# Editing a nanobody against UPF0250 protein HMPREF9465_00657

The target is UPF0250 protein HMPREF9465_00657 from Betaproteobacteria.

Target sequence: MNDNSKPQPDDLTPVMVFPMLNFPIKIMGLNQPEFPVAISELASGHFADFDKGTMTTALSKTGKYLALSIMVNAQSQEQLDNFYRALTAHPMVKVAL

Starting nanobody, numbered sequentially along the chain: QVQLVESGGGLVQAGGSLRLSCAASERIDSFAAMGWFRQAPGKEREFVAAIYWERGATDYADSVKGRFTISRDNNKNTISLQMNSLKPEDTAVYYCAAAEGFPGLSDLDEYDHWGQGTQVTVSS

Here is the predicted structure of the unmutated complex.
């Protein structure tokens, strides 16, 4: 049986090294004008150096959904986890990847 | 044009398993999402399972959760649907679909490309 305390030679799980620069996050929700603004404000609250200019948007085929792509500089796993937790709890967010 | 080809359908006893595959003529990482829908005789086409290419997040219809598993294989340019604990109610034509935009996964109107379907029949 494998011993969980021993690393395997073929372990491909990367070690998280912080800061993680230009970490890409994609957020999807219904297409409403408030959505990009709310996410930009949320990101600014979590990442002091967040650049609103990195946000790009894309509509779904019917225009019902809006996908937001941002880049963040994450200083720690805790910071990143807190942001994802906030995204998941946000009423306008359907998916955060 | 993009072509999607389903395989793996057939006749199976209730409680049995089948694995469906969908081969794409384009690289599957060029789509935002791919998934499976099904249509039983006299019914509307309904969502089964789908996956976002990026990070592999999935969604499942409530009726198949815990029994069906969607997966992707970049090396074979395919997505698959493992169907376990099959029930007569799962009898349908199963369609593979792909979306170029980033959709709600269960929203069939968001899918751009559809296969011709593969029949799954689950006998009592």
């Amino acid at each position: 049986m494998n011993d969980n305390s021993k690393p395997q030679p073929d372990d491909l799980t990367p070690v998280m090294v912080f800061p993680m620069l230009n970490f890409p996050i994609k957020i999807m929700g219904l297409n409403q004008p408030e959505f990009p603004v709310a996410i930009s404000e949320l990101a600014s609250g979590h990442f002091a150096d967040f650049d609103k200019g990195t946000m790009t948007t894309a509509l779904s085929k019917t225009g019902k959904y809006l996908a937001l792509s941002i880049m963040v500089n994450a200083q720690s796993q805790e910071q990143l986890d807190n942001f994802y937790r906030a995204l998941t709890a946000h009423p306008m967010v359907k998916v955060a990847l | 044009q993009v072509q999607l080809v389903e395989s793996g359908g057939g006749l199976v006893q209730a409680g049995g398993s089948l694995r469906l595959s969908c081969a794409a003529s384009e690289r599957i990482d060029s789509f935002a999402a791919m998934g499976w829908f099904r249509q039983a005789p006299g019914k509307e086409r309904e969502f089964v399972a789908a996956i976002y290419w990026e990070r592999g997040a999935t969604d499942y219809a409530d009726s198949v959760k815990g029994r069906f598993t969607i997966s992707r294989d970049n090396n074979k340019n395919t997505i698959s649907l493992q169907m376990n604990s099959l029930k007569p109610e799962d009898t349908a034509v199963y369609y593979c679909a792909a979306a170029e935009g980033f959709p709600g996964l269960s929203d069939l109107d968001e899918y751009d490309h559809w296969g011709q379907g593969t029949q799954v029949t689950v006998s009592s």

All structures and outcomes here are computed predictions, and none has been tested by experiment.

## CDR3 and the target's S60–T62 loop

Q: Does the binder edit E110→Q leave predicted binding better or worse than in the starting design?

A: Far worse. E110, in the binder's CDR3, hydrogen-bonds to target S60 and T62 and to the backbone of K61 and T62, and rests against T62 and Y65. With glutamine, the nanobody has no reliable placement. The side chains are similar in size, so the loop probably needs the charged carboxylate, whose oxygens both accept hydrogen bonds.

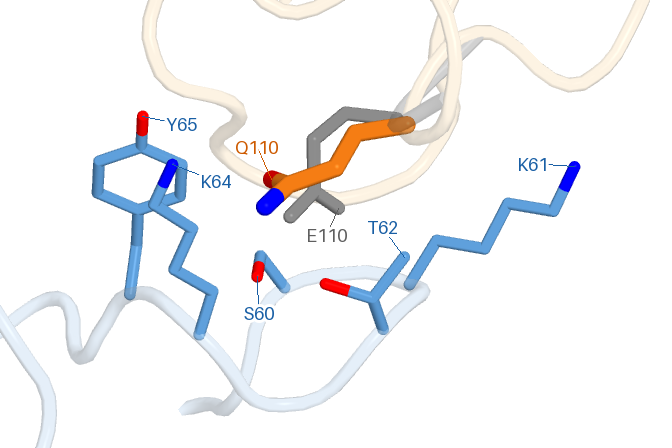
E110→Q laid onto the earlier pose near target S60, K61, T62 and Y65, with the old side chain gray, the new one orange and target residues blue. These views use one predicted model apiece and draw its polar contacts as dashes; the description keeps to bonds found in a majority of the models.

Q: Could E100→R + G101→A weaken the interaction with the target?

A: Unlikely; the pair is predicted to strengthen it. Binder position 100 makes no lasting contact with either side chain, while A101 lies against target S60, a contact glycine lacked. That may help, though the edits are not tested separately. This variant becomes the parent sequence, on which the next edit is made.

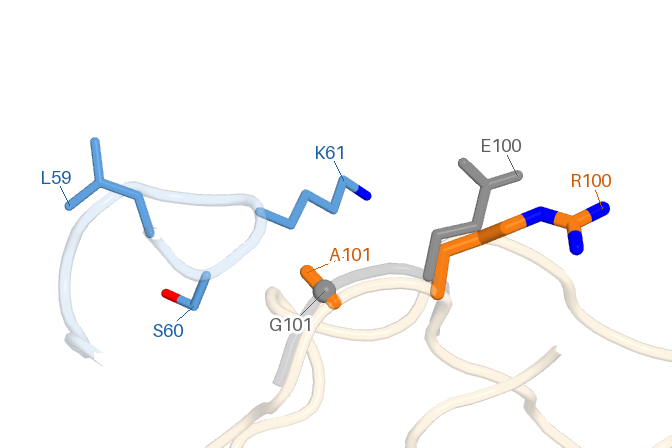
E100→R + G101→A beside target L59, S60 and K61.

## CDR2 and the CDR3 contacts with target K64 and Y65

Q: Does Y52→W compromise recognition of the target?

A: Yes, predicted recognition is poorer. The binder's Y52, in CDR2, sits on target strand residues V95 and L97. Tryptophan keeps both and also reaches target M28, so the contacts do not explain the decline. Touching more of the target is no guarantee of a better design.

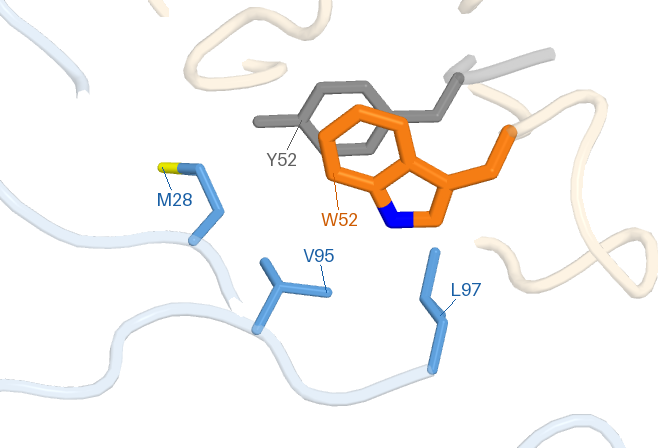
Y52→W with target M28, V95 and L97.

Q: Does the D107→L variant enhance binding to the target?

A: No, it greatly reduces predicted binding. The binder's D107, in CDR3, forms a salt bridge with target K64, and both hydrogen-bonds to and leans on target Y65. Leucine offers neither a charge nor a polar group, which may be why the complex has no dependable arrangement.

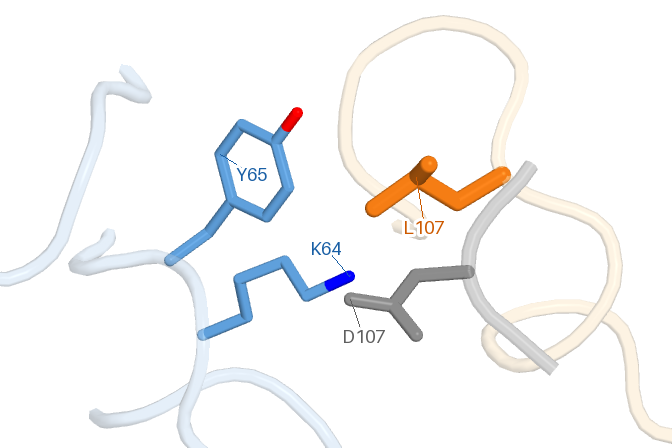
D107→L near target K64 and Y65.

Q: Would dropping D107→W mean missing a better binder?

A: No, predicted binding declines sharply. Tryptophan preserves the hydrogen bond and packing with target Y65 but cannot form the salt bridge. The binder's D109 pairs with target K64 instead, and its F102 loses contact with target L97. Together with the leucine result, this suggests that the charge matters specifically at position 107.

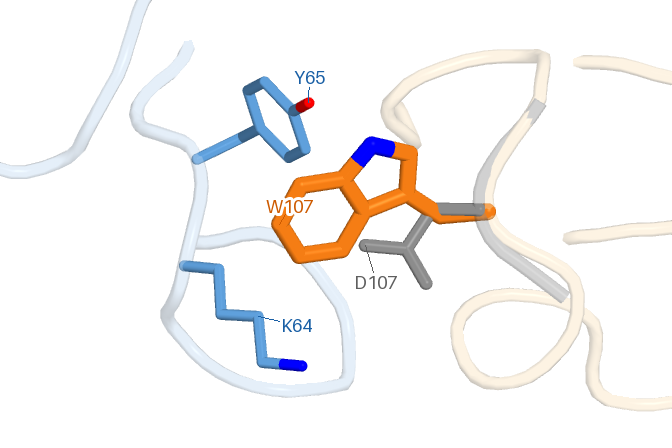
D107→W beside target K64 and Y65.

Q: Does P103→L + D107→H + D112→W leave predicted binding better or worse than in the parent sequence?

A: Much worse. In the parent's CDR3, P103 only grazes target M28 and Y65, D112 brushes target K61, and D107 holds the salt bridge to target K64. The variant's position on the target is uncertain. Losing D107 could be enough, as the single edits there suggest, but the other changes may contribute.

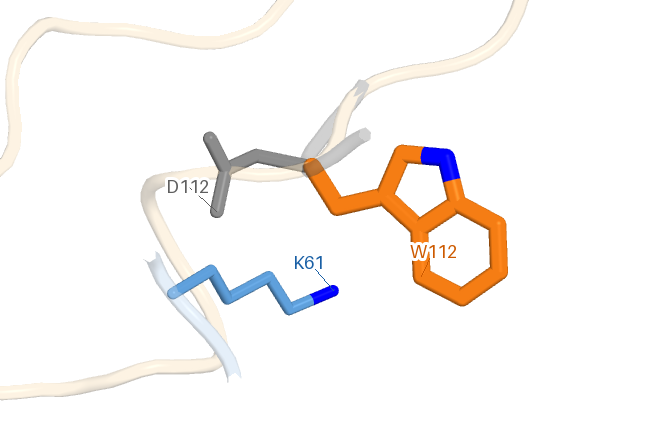
D112→W near target K61, with the variant laid onto the earlier pose.

Q: Could R55→I weaken the interaction?

A: Yes, it likely weakens it. In the parent sequence, CDR2 residue R55 hydrogen-bonds to the target's P24 backbone and to Y84 in a target helix, while lying against L97. Isoleucine retains only the L97 contact, and the binder's Y52 loses its own contact with that residue. Arginine seems to suit this spot because it combines a hydrocarbon stem for packing with a polar tip.

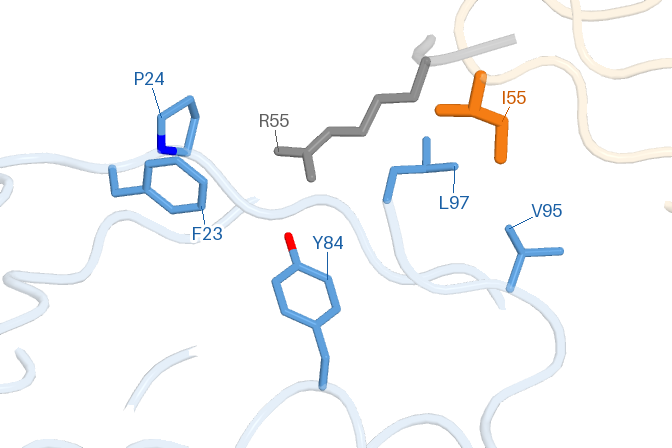
R55→I among target P24, Y84, V95 and L97.

Q: Does A57→Y + E110→Y compromise recognition?

A: Yes, severely, according to the prediction. The binder's A57, in CDR2, only skims target L97, whereas E110 is hydrogen-bonded into the target's S60–T62 loop. With both tyrosines, no trustworthy binding mode emerges. Since even glutamine is poorly tolerated at 110, the lost carboxylate is the likelier cause, and tyrosine at 57 cannot be judged separately.

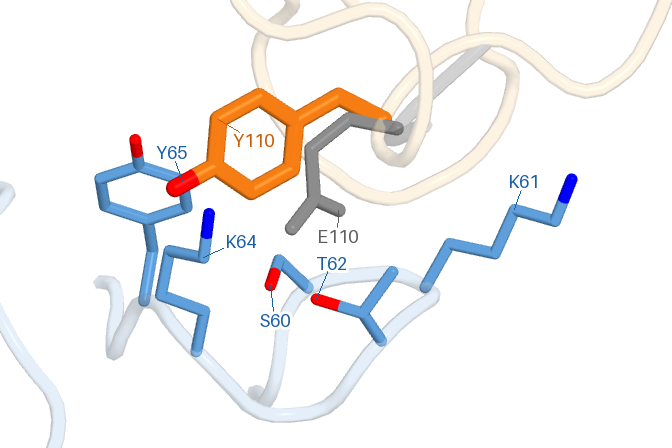
E110→Y laid onto the earlier pose near target S60, K61, T62 and Y65.

## The CDR3 stretch facing target M28 and its neighbours

Q: Does the P103→R + D112→E variant enhance binding?

A: No, modelled binding falls steeply. The binder's P103 and D112 make only glancing contacts, with target M28 and Y65 and with target K61 respectively, yet replacing them leaves the nanobody without a well-defined position. Proline may help shape CDR3, or the longer acid may fit poorly. This round cannot distinguish the two.

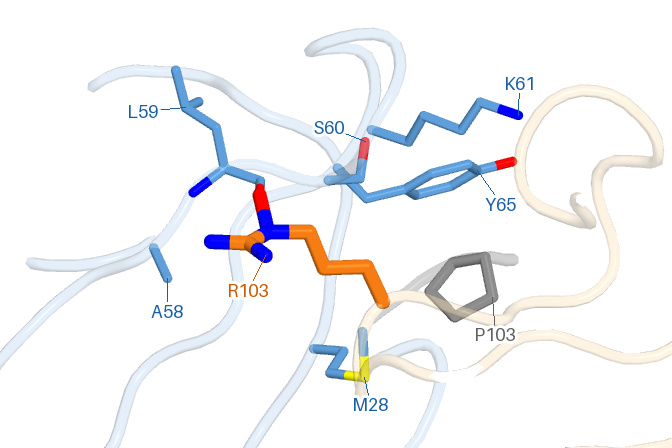
P103→R with target M28, S60, K61 and Y65.

Q: Would dropping P103→L, made on its own, mean missing a better binder?

A: No, predicted binding declines. Leucine grazes target M28 and Y65 just as proline does, so the contacts give no explanation. Proline's ring restricts the backbone and may hold the neighbouring binder residue F102 in place. The decline is smaller than in the combination with D107→H and D112→W, suggesting that those edits carry an additional cost.

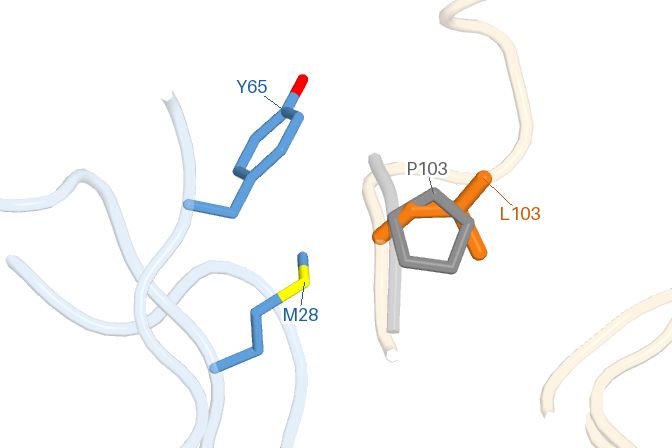
P103→L beside target M28 and Y65.

Q: Does E54→I + A101→P + G104→S leave predicted binding better or worse than in the parent sequence?

A: Better. In the binder's CDR2, I54 keeps glutamate's contact with target L97 and adds target K26. In CDR3, P101 extends alanine's contact with target S60 to K61, and S104 settles against target Y65, which glycine scarcely reached. Meanwhile, the binder's D107 loses its hydrogen bond and packing with Y65 but keeps its salt bridge.

Closer packing and a stiffer CDR3 are plausible reasons for the gain, although no single edit can take the credit. All three are carried into the new parent sequence.

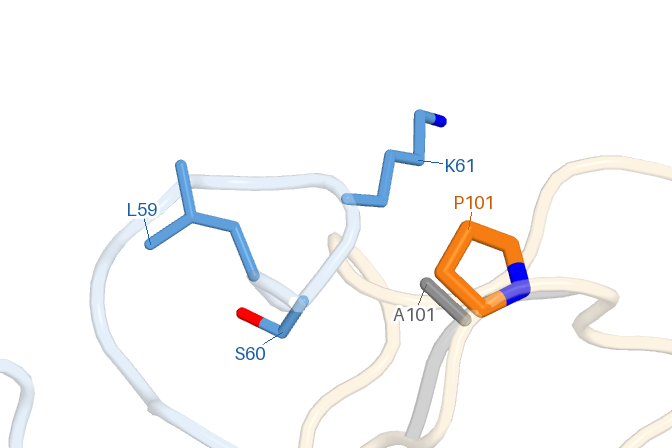
A101→P beside target L59, S60 and K61.

Q: Could P103→W + E110→I weaken the interaction?

A: Yes, it is expected to weaken it greatly. The binder's P103 now just brushes target M28, while E110 still hydrogen-bonds to the target's S60–T62 loop. The variant cannot be placed with any certainty. Isoleucine's side chain cannot make those bonds, and tryptophan exchanges a backbone constraint for bulk, so either edit could be responsible.

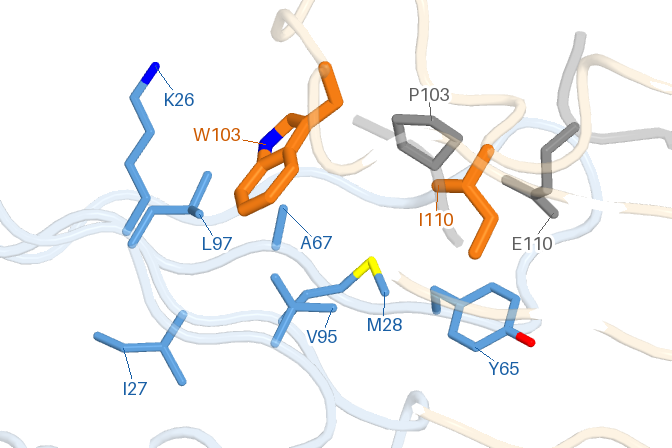
P103→W + E110→I with target K26, M28, Y65 and L97.

Q: Does F102→Y + P103→Y + D112→Q compromise recognition?

A: Yes, predicted recognition suffers badly. The binder's F102 nestles against target strand residues K26, M28, A67 and L97, with P103 at the edge of M28, and its D112 now lies against target K61. How the variant would dock is unresolved. An added hydroxyl may suit F102's largely nonpolar site poorly, but the proline and a negative charge disappear at the same time.

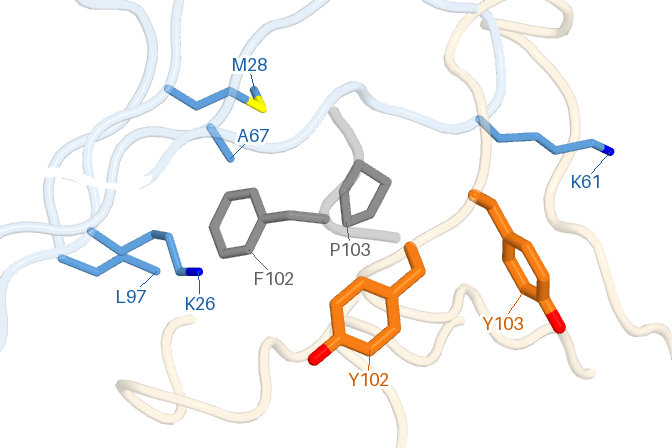
F102→Y + P103→Y laid onto the earlier pose near target K26, M28, K61, A67 and L97.

## Around target Y65 and K61

Q: Does the S104→N variant enhance binding?

A: Yes, it enhances predicted binding. The binder's S104 simply rests on target Y65, while asparagine keeps that contact and adds a hydrogen bond. Its longer, polar side chain probably reaches a partner that serine cannot. The gain comes even though the binder's E110 loses its bond to the target's K61 backbone. N104 joins the parent sequence.

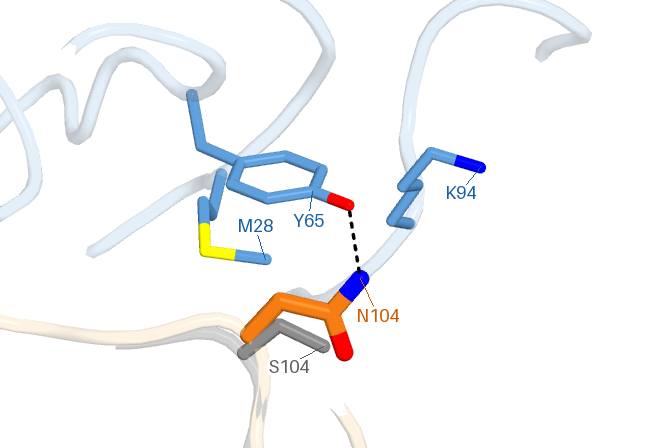
S104→N with target M28, Y65 and K94.

Q: Would dropping N104→M + D109→Q + E110→W mean missing a better binder?

A: No, predicted binding is far poorer. In the parent sequence, N104 hydrogen-bonds to target Y65, D109 makes a backbone hydrogen bond with target K61, and E110 bonds to target S60 and T62. No convincing complex emerges for the variant. It removes the amide at 104 and both acids together, so the blame cannot be divided, though the result matches every other replacement of E110.

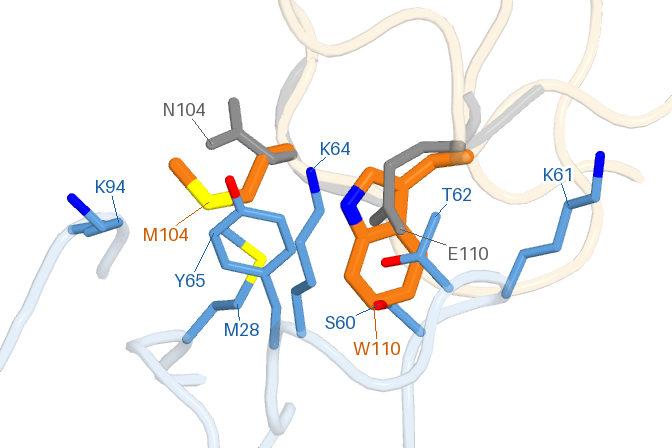
N104→M + E110→W laid onto the earlier pose near target S60, K61, T62 and Y65.

Q: Does N104→G leave predicted binding better or worse than in the parent sequence?

A: Far worse. Glycine gives up asparagine's hydrogen bond and packing with target Y65, and only skims that residue and target M28. The binder's E110 regains its bond to the target's K61 backbone, which does not make up the loss. Along with the serine comparison, this suggests that position 104 benefits from a side chain that both touches and bonds to Y65. Glycine may also loosen CDR3.

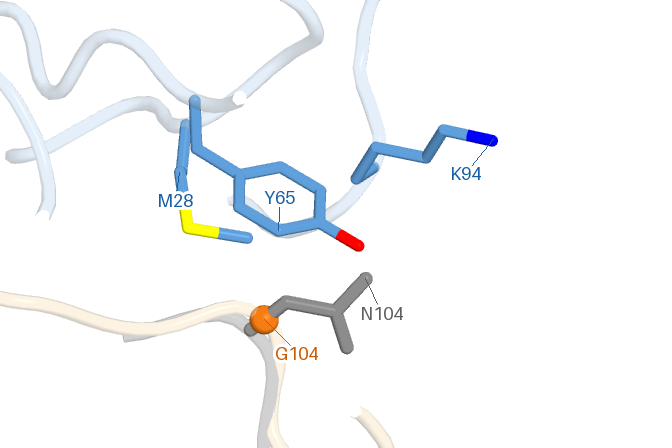
N104→G with target M28, Y65 and K94.

Q: Could D112→L weaken the interaction?

A: Yes, it likely weakens it a great deal. Leucine lies against target K61 just as aspartate does, but the binder's Y111 loses its backbone hydrogen bond with that residue. Elsewhere, binder D107 regains a hydrogen bond to target Y65, and E110 one to the K61 backbone. These mixed changes hardly explain so large a fall. An acid near the lysine may help, although no salt bridge is seen.

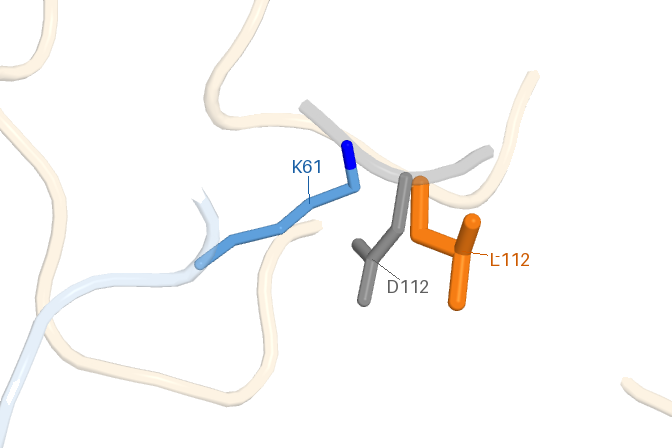
D112→L beside target K61.

Q: Does F102→L + D109→S + D112→V compromise recognition?

A: Yes, modelled recognition is heavily compromised. The parent's F102 covers target K26, M28, A67 and L97, while D109 and D112 both contact target K61. The variant has no credible resting place on the target. Leucine may underfill the ring's site, but losing D112 alone is already very costly with leucine there, so the effect at 102 remains unknown.

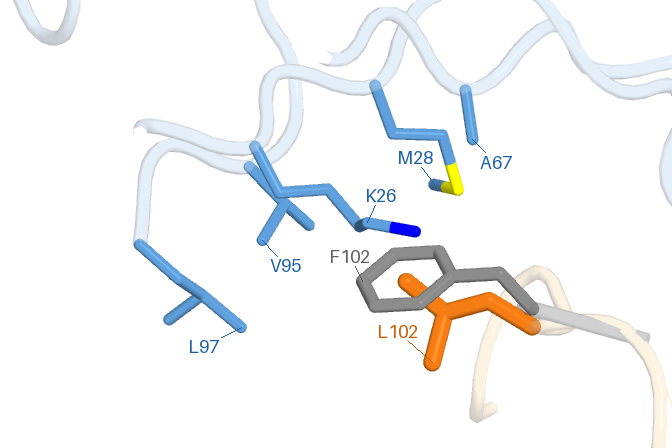
F102→L laid onto the earlier pose near target K26, M28, A67 and L97.

## The interface as a whole

The best design is the parent sequence produced by the S104→N round. Relative to the start it carries E54→I + E100→R + G101→P + G104→N. It is predicted to bind far better, and its interface is modelled with confidence.

Final sequence: QVQLVESGGGLVQAGGSLRLSCAASERIDSFAAMGWFRQAPGKEREFVAAIYWIRGATDYADSVKGRFTISRDNNKNTISLQMNSLKPEDTAVYYCAAARPFPNLSDLDEYDHWGQGTQVTVSS

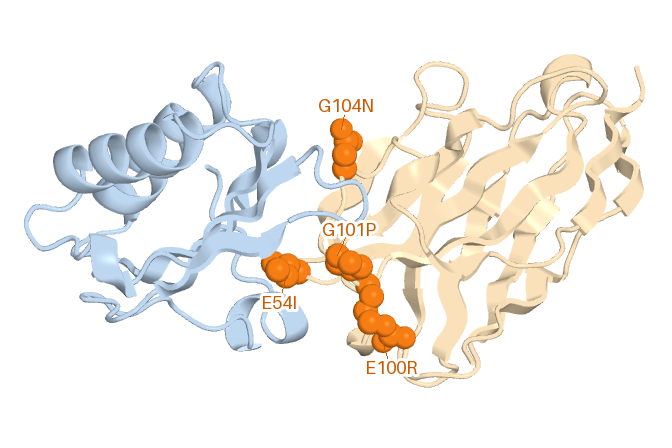
The whole final complex, with the target pale blue, the binder pale orange and the side chains that differ from the start as orange spheres.

Against the target's S60–K64 loop, the predictions favor an acidic CDR3. They support glutamate at binder position 110 for hydrogen bonds to target S60 and T62, aspartate at 107 for the salt bridge to K64, and aspartate at 112 beside K61. Binder D109 and Y111 add backbone hydrogen bonds with K61.

On the target's strands, they favor close packing with well-placed polar groups. Binder N104 bonds to target Y65, R55 lies on L97 while bonding to Y84 in the helix, and Y52 covers V95 and L97. Binder F102 spans target K26, M28, A67 and L97, although it is never edited alone. Proline is preferred to leucine at 103. I54, R100 and P101 belong to the best design, but each arrives with other edits, so their individual value is unknown.

The predictions argue against removing the acids at binder positions 107, 110 and 112, giving up the hydrogen bonds at 55 and 104, or adding bulk at 52 and 103 simply to touch more of the target.